The target is a transposase from Bacteroidales, possibly a single domain of it: MLSINGLHNFYYLPELHDMRCKAQRICEIIRGRYHRDPLNGDVYMFMSKDQRKVHMIHYERNAYYLHEKSFIKGYKFMKIERKNDVTVYKIDWKDLVTILETPVITSIRI

The starting design is a 63-residue minibinder: GIRIYKNKIEISRPLELIELFLDFERGMADLEVSQLNENGDSLERDSVFSKIDFVVNMFKQFL

In silico complex, binder last:
């Protein structure tokens, strides 16, 4: 039921880290800060500052879909480095898969 | 187990938590489905926000 389909662009929002934001607030940010249309089916991704959670939002068929992924304890997402003069990053599908599926170990118990 | 609150219906399963939040003033609803590990930690969560009728129809698939 809840899946990402179609030939849509994926974007990373480097300045949004608040995982409490829901669909309406995220759409306001996409329109107001990034000057893009949140309703055209494109997928927008953002990550918590501690890198433990990733959210992805898209709009389809009169509904907002918000997906969250977390790794199990001991793992987090890799850091996404941004260029200083870019406000939003288009993600190709290979980078997207790498980000979502390649956990980073948070600690080693010695 | 099913719990019913004024503006929320909750289905609790060993590895899944389904929560329906109802906003009657705006005519909207939020359906949240969480996949859990054995310790109850959320690994993935999906939500759908739309008109109540649309979201309730999705929620019925979990009953």
């Amino acid at each position: 039921m809840l899946s990402i389909n179609g030939l849509h662009n994926f974007y990373y929002l480097p300045e949004l880290h608040d995982m409490r934001c829901k669909a309406q607030r995220i759409c306001e940010i996409i329109r107001g800060r990034y000057h893009r249309d949140p309703l055209n089916g494109d997928v927008y991704m953002f990550m918590s500052k501690d890198q433990r959670k990733v959210h992805m939002i898209h709009y389809e068929r009169n509904a907002y879909y918000l997906h969250e992924k977390s790794f199990i304890k001991g793992y987090k997402f890799m850091k996404i480095e941004r260029k200083n003069d870019v406000t939003v990053y288009k993600i190709d599908w290979k980078d997207l898969v790498t980000i979502l599926e390649t956990p980073v170990i948070t600690s080693i118990r010695i | 187990g099913i719990r019913i609150y004024k503006n929320k219906i909750e289905i609790s399963r060993p590895l899944e938590l389904i929560e329906l939040f109802l906003d009657f003033e705006r005519g909207m609803a939020d359906l949240e489905v969480s996949q859990l590990n054995e310790n109850g930690d959320s690994l993935e969560r999906d939500s759908v926000f739309s008109k109540i009728d649309f979201v309730v129809n999705m929620f019925k698939q979990f009953l």

All structures and outcomes here are computed predictions about the interface, not measurements.

The binder's fifth strand pairs with a target strand: binder Leu43, Arg45, Ser47 and Phe49 make backbone hydrogen bonds to target Ser70, Glu68, Leu66 and Tyr64, respectively. Leu43 also rests against target Ile72, Val48 against target Tyr65, and Phe49 against target Ala23. Arg45 forms a salt bridge with Glu68, Asp46 hydrogen-bonds to target His67, and Ser50 to the backbone of target Asn62. Outside this strand, binder Glu32 pairs with target Lys22, and Phe54 in the binder's helix meets target Ala63.

## Mutant 1

The L31F+S47F+F49Y changes are predicted to help binding. Phe47 adds packing against target Leu66, while Tyr49 gains contact with target Tyr64 and Gln24, hydrogen-bonding to the latter. Phe31, on the fourth strand, makes no lasting contact, and binder Glu32 loses its salt bridge. The added packing may explain the gain, but no change is isolated. This becomes the working design.

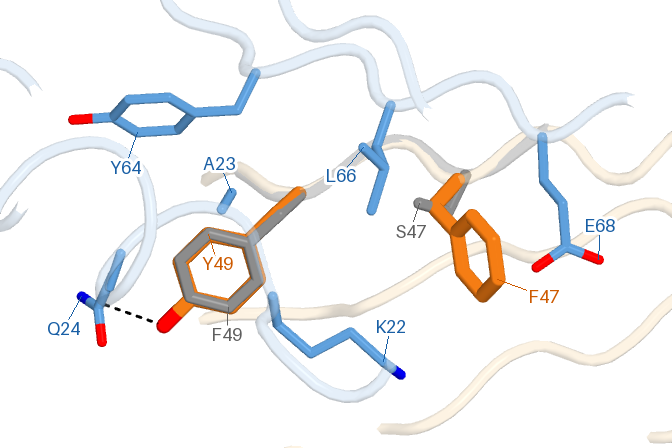
F49Y and S47F (old side chains gray, new orange) beside target Gln24, Tyr64 and Leu66 (blue). These views use one predicted model apiece and draw its polar contacts as dashes; the discussion ignores those that don't recur across predictions.

## Mutant 2

In the S42V+F47S+Y49F+F54L mutant, predicted recognition of the target improves over the working design. Binder positions 47 and 49 revert, giving up the Leu66 packing and Gln24 hydrogen bond, so neither appears essential. Leu54 lies against target Asn62 instead of Ala63, and loop residue Val42, like the serine before it, only grazes target Ser70. These contacts do not clearly explain the gain. All four changes carry forward.

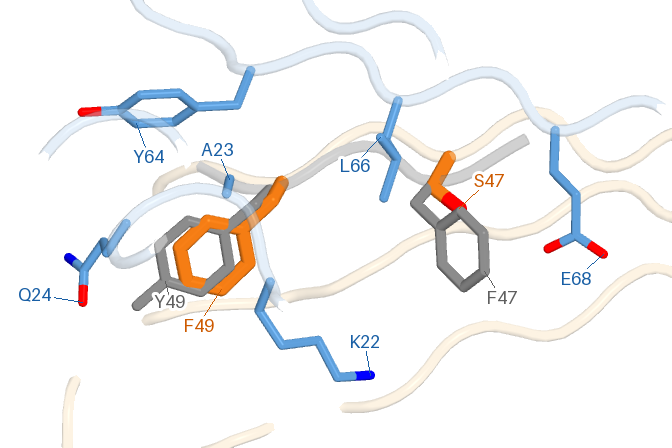
Y49F and F47S beside target Gln24, Tyr64 and Leu66.

## Mutant 3

With E44S+R45K+N57E, the binder is expected to rank alongside the working design, which is kept. Ser44 loses the salt bridge Glu44 makes with target Lys69. Lys45 keeps only the backbone bond to target Glu68, and helix position 57 stays out of steady contact. Losing both bridges costs little here, perhaps because lysine still places a positive charge near Glu68.

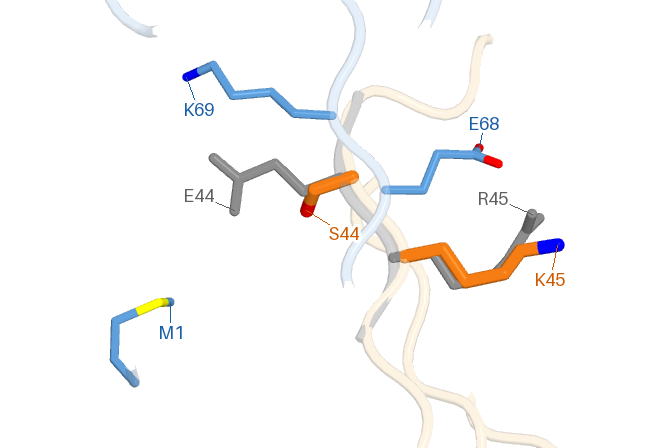
R45K and E44S near target Glu68 and Lys69.

## Mutant 4

Mutant R45F+S47M+F49H is predicted to lower affinity sharply and is set aside. Phe45 still lies against target Glu68 but cannot pair with its charge, and binder Glu44 also loses its bridge. Met47 adds packing against target Leu66, and His49 keeps the contacts with target Tyr64. The missing positive charge is a plausible cause, though not an isolated one.

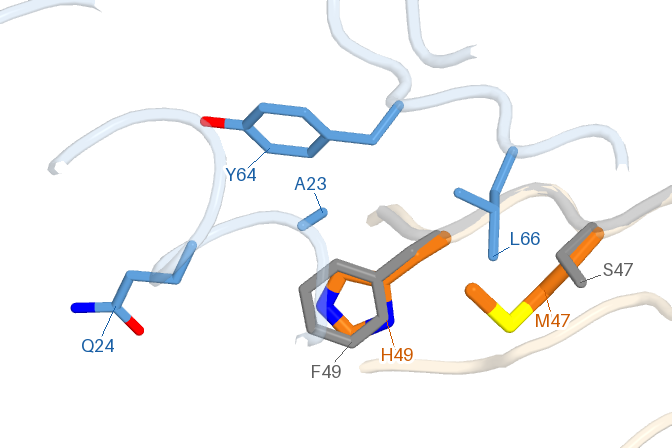
F49H and S47M near target Gln24, Tyr64 and Leu66.

## Mutant 5

Judged against the working design, L17K+E44V+F49Y leaves predicted binding about the same and is not adopted. Lys17, on the third strand, has no stable target contact. Tyr49 meets target Tyr64 as phenylalanine does, this time without a bond to Gln24. Val44 gives up the bridge to target Lys69, which again looks dispensable.

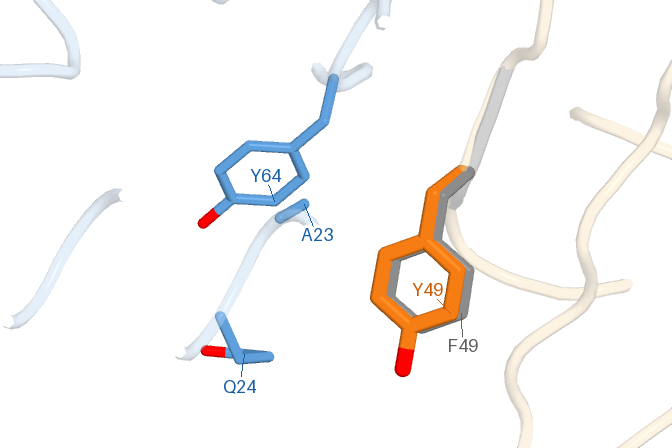
F49Y beside target Ala23, Gln24 and Tyr64.

## Mutant 6

The I52M change is neutral for modelled binding. Neither side chain at this helix position steadily engages the target, and the working design keeps isoleucine.

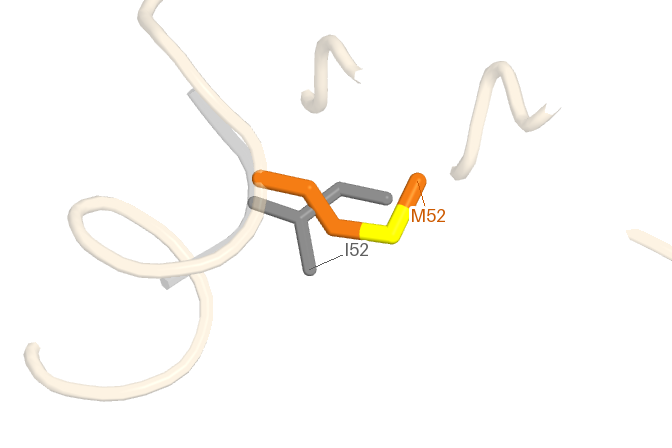
I52M, with no target residue close enough to show.

## Mutant 7

In the R45A mutant, predicted recognition is far poorer than in the working design. Alanine retains the backbone bond to target Glu68 but loses both the packing and the salt bridge, and binder Glu44 loses its bridge too. This single change suggests that strand pairing alone is not enough at position 45, so arginine stays.

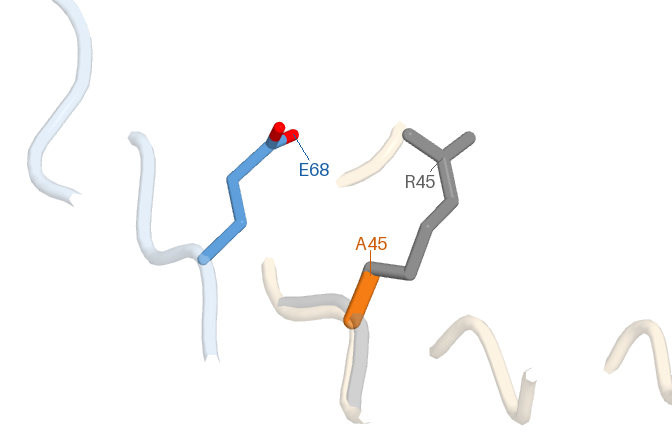
R45A opposite target Glu68.

## Mutant 8

With L43W+D46Q+V48Y+F49Y, the binder is expected to rank far below the working design. Trp43, despite its size, loses contact with target Ile72. Gln46 gives up the hydrogen bond to target His67 and packing against His67 and Met1, and the bridge from binder Glu44 disappears. Tyr48 reaches target Ala63 as well as Tyr65, while Tyr49 keeps the existing contacts. Since tyrosine is tolerated at 49 elsewhere, the other changes are likelier causes. None is kept.

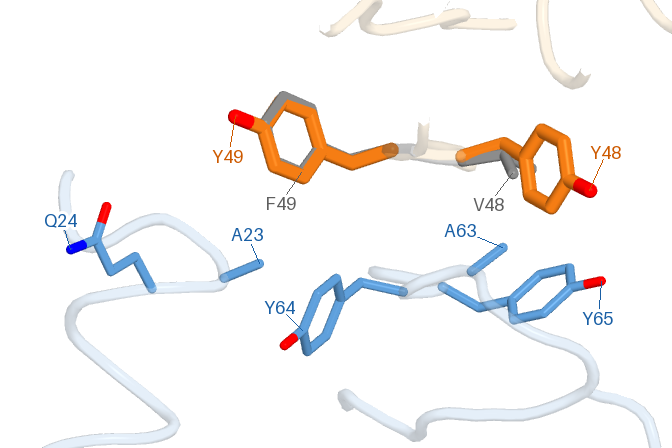
F49Y and V48Y near target Ala63, Tyr64 and Tyr65.

## Mutant 9

Mutant F31L is predicted to enhance affinity and becomes the working design. It restores the starting leucine on the binder's fourth strand. Neither residue holds a contact with the target, so the interface contacts do not explain the gain.

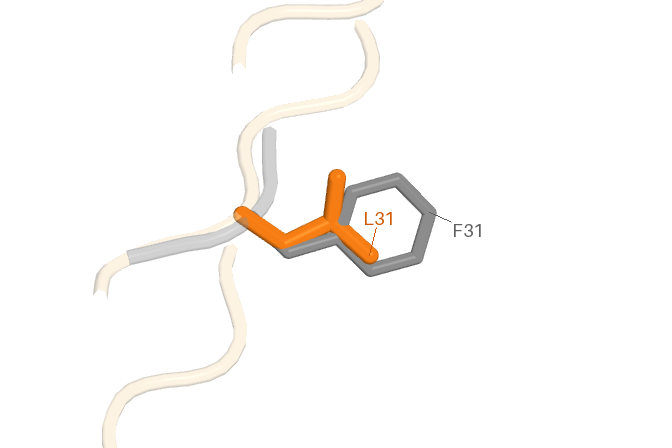
F31L, with no target residue near enough to draw.

## Mutant 10

Compared with the working design, L43N+R45H+V48F+L54T greatly diminishes predicted binding and is dropped. It replaces the side chains that meet target Ile72, Glu68 and Tyr65, plus a helix residue at the interface's fringe. The mutant cannot be placed reliably on the target, so its new contacts are unknown.

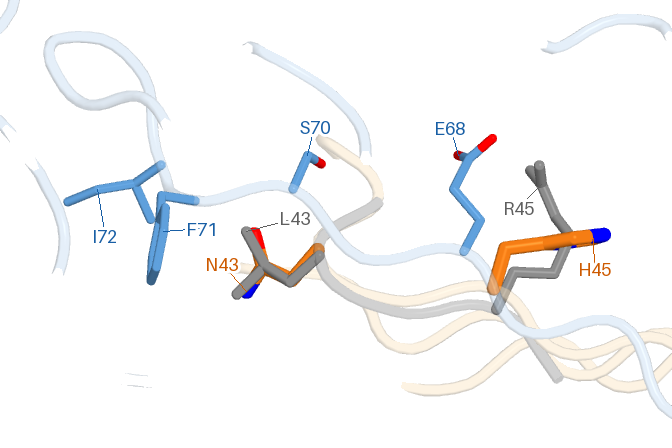
L43N and R45H with target Glu68, Ser70 and Ile72.

## Mutant 11

The R45Y change is predicted to hurt binding badly and is not kept. Tyrosine preserves the backbone bond and packing with target Glu68, losing only the salt bridge. An aromatic ring apparently cannot stand in for a positive charge opposite this carboxylate.

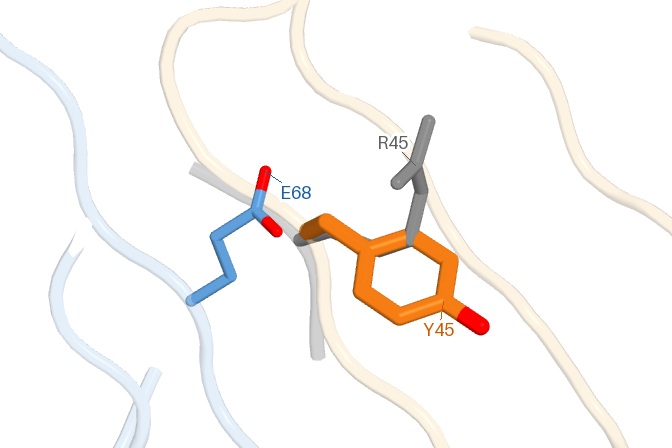
R45Y opposite target Glu68.

## Mutant 12

In the R45M mutant, computed recognition is poorer than in the working design, so arginine again stays. Methionine also keeps the backbone bond and packing with target Glu68 without the bridge. The penalty is smaller than for alanine or tyrosine, possibly because a long, flexible chain mimics arginine's stalk.

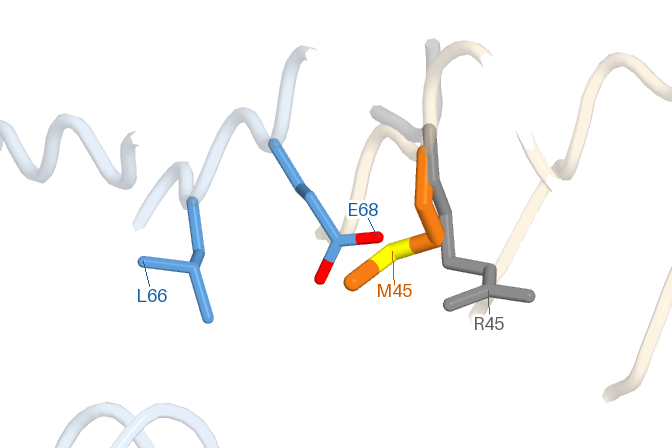
R45M near target Leu66 and Glu68.

## Mutant 13

With L43F+R45I+S47N+S50Q, predicted binding falls far below that of the working design. Phe43 loses contact with target Ile72, and the salt bridges from binder positions 44 and 45 both go. Asn47 and Gln50 add packing against target Leu66 and Asn62, respectively, as does binder Asp46 against target His67. These extra contacts apparently cannot compensate, and the mutant is set aside.

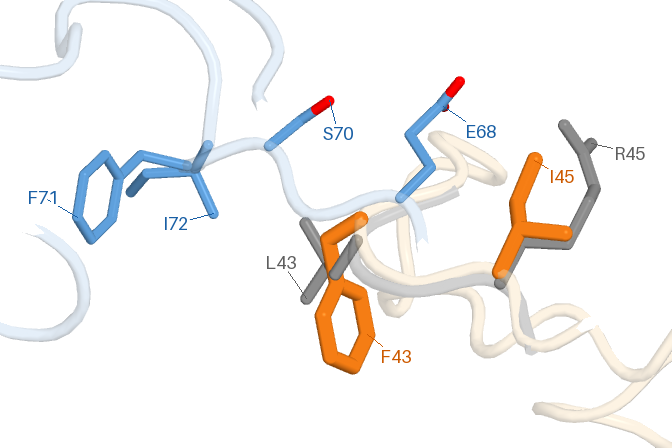
L43F and R45I near target Glu68, Ser70 and Ile72.

## Mutant 14

Mutant D30E+R45S+V48M+S50W is modelled as strongly affinity-lowering and is not adopted. No trustworthy bound arrangement emerges. In the working design, Asp30 only brushes target Lys22, whereas Arg45, Val48 and Ser50 engage target Glu68, Tyr65 and Asn62. Losing arginine could be enough, although a bulky tryptophan at 50 may contribute.

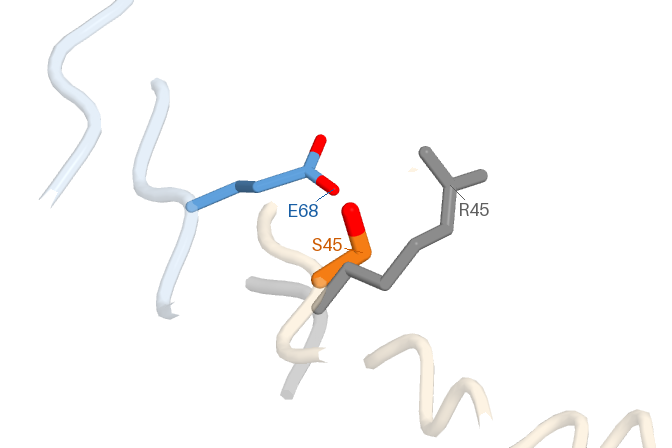
R45S near target Glu68, with the mutant laid onto the working design's pose.

## Mutant 15

Judged against the working design, D30F+L43K+D46E gives much weaker predicted binding and is dropped. Lys43 keeps its backbone bond to target Ser70 but leaves Ile72. The longer Glu46 lies against target Leu2 and His67 without aspartate's hydrogen bond. Phe30 makes no stable contact, and binder Glu44 gains packing against target Lys69. Because Arg45 is intact, the loss points toward position 43 or 46, as in mutant 8.

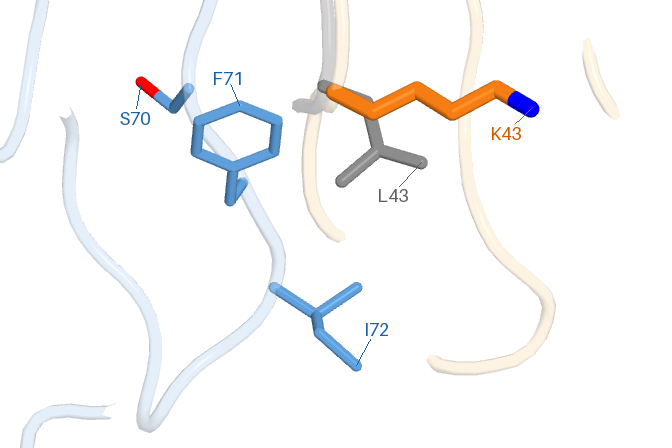
L43K beside target Ser70, Phe71 and Ile72.

## Mutant 16

The L43K+R45I+V48F changes are predicted to hurt binding severely and are not kept. They replace the partners of target Ile72, Glu68 and Tyr65, and, as in mutant 10, the complex is too uncertain to read new contacts from.

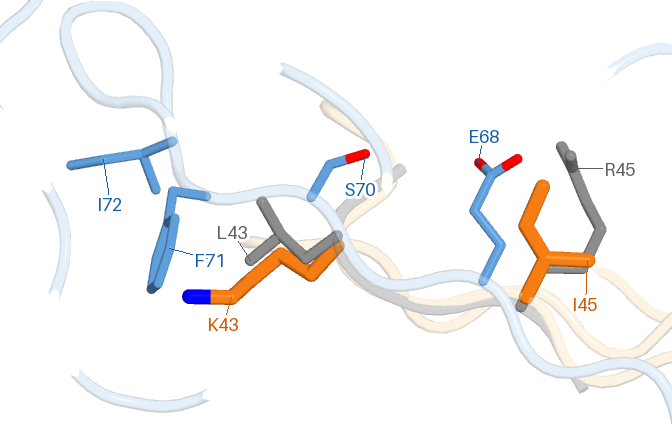
L43K and R45I with target Glu68, Ser70 and Ile72.

## What this target wants

The best design overall is mutant 9: GIRIYKNKIEISRPLELIELFLDFERGMADLEVSQLNENGDVLERDSVFSKIDLVVNMFKQFL

Its interface is confidently modelled, and it is predicted to bind far better than the start. It differs only by S42V+F54L, two peripheral changes never tested separately, whose benefit the contacts do not explain.

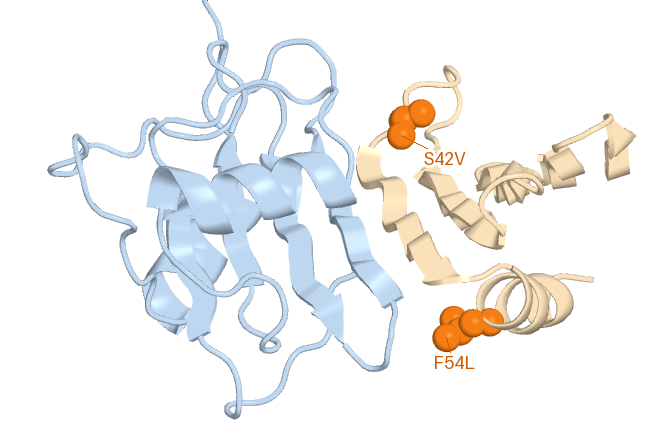
The final complex, with the target pale blue, the binder pale orange and the S42V and F54L side chains as orange spheres.

The predictions favor a binder strand, residues 43 to 50, paired along target Tyr64 to Ser70. The clearest preference is a long, positive side chain at 45, facing target Glu68. Arginine serves, and lysine is tolerated in one combination, while every mutant with another residue there fares worse.

They also favor keeping Leu43 against target Ile72, Asp46 bonded to target His67, Val48 on target Tyr65 and a small Ser50 beside target Asn62, although this evidence comes only from combined changes. Binder position 49 accepts phenylalanine or tyrosine against target Tyr64, and positions 44 and 52 tolerate the substitutions tried. Leu31 and the Val42 and Leu54 pair are worth retaining. The predictions argue against aromatic or polar residues at 43, longer ones at 46, and extra bulk along the strand that comes with losing the charge at 45.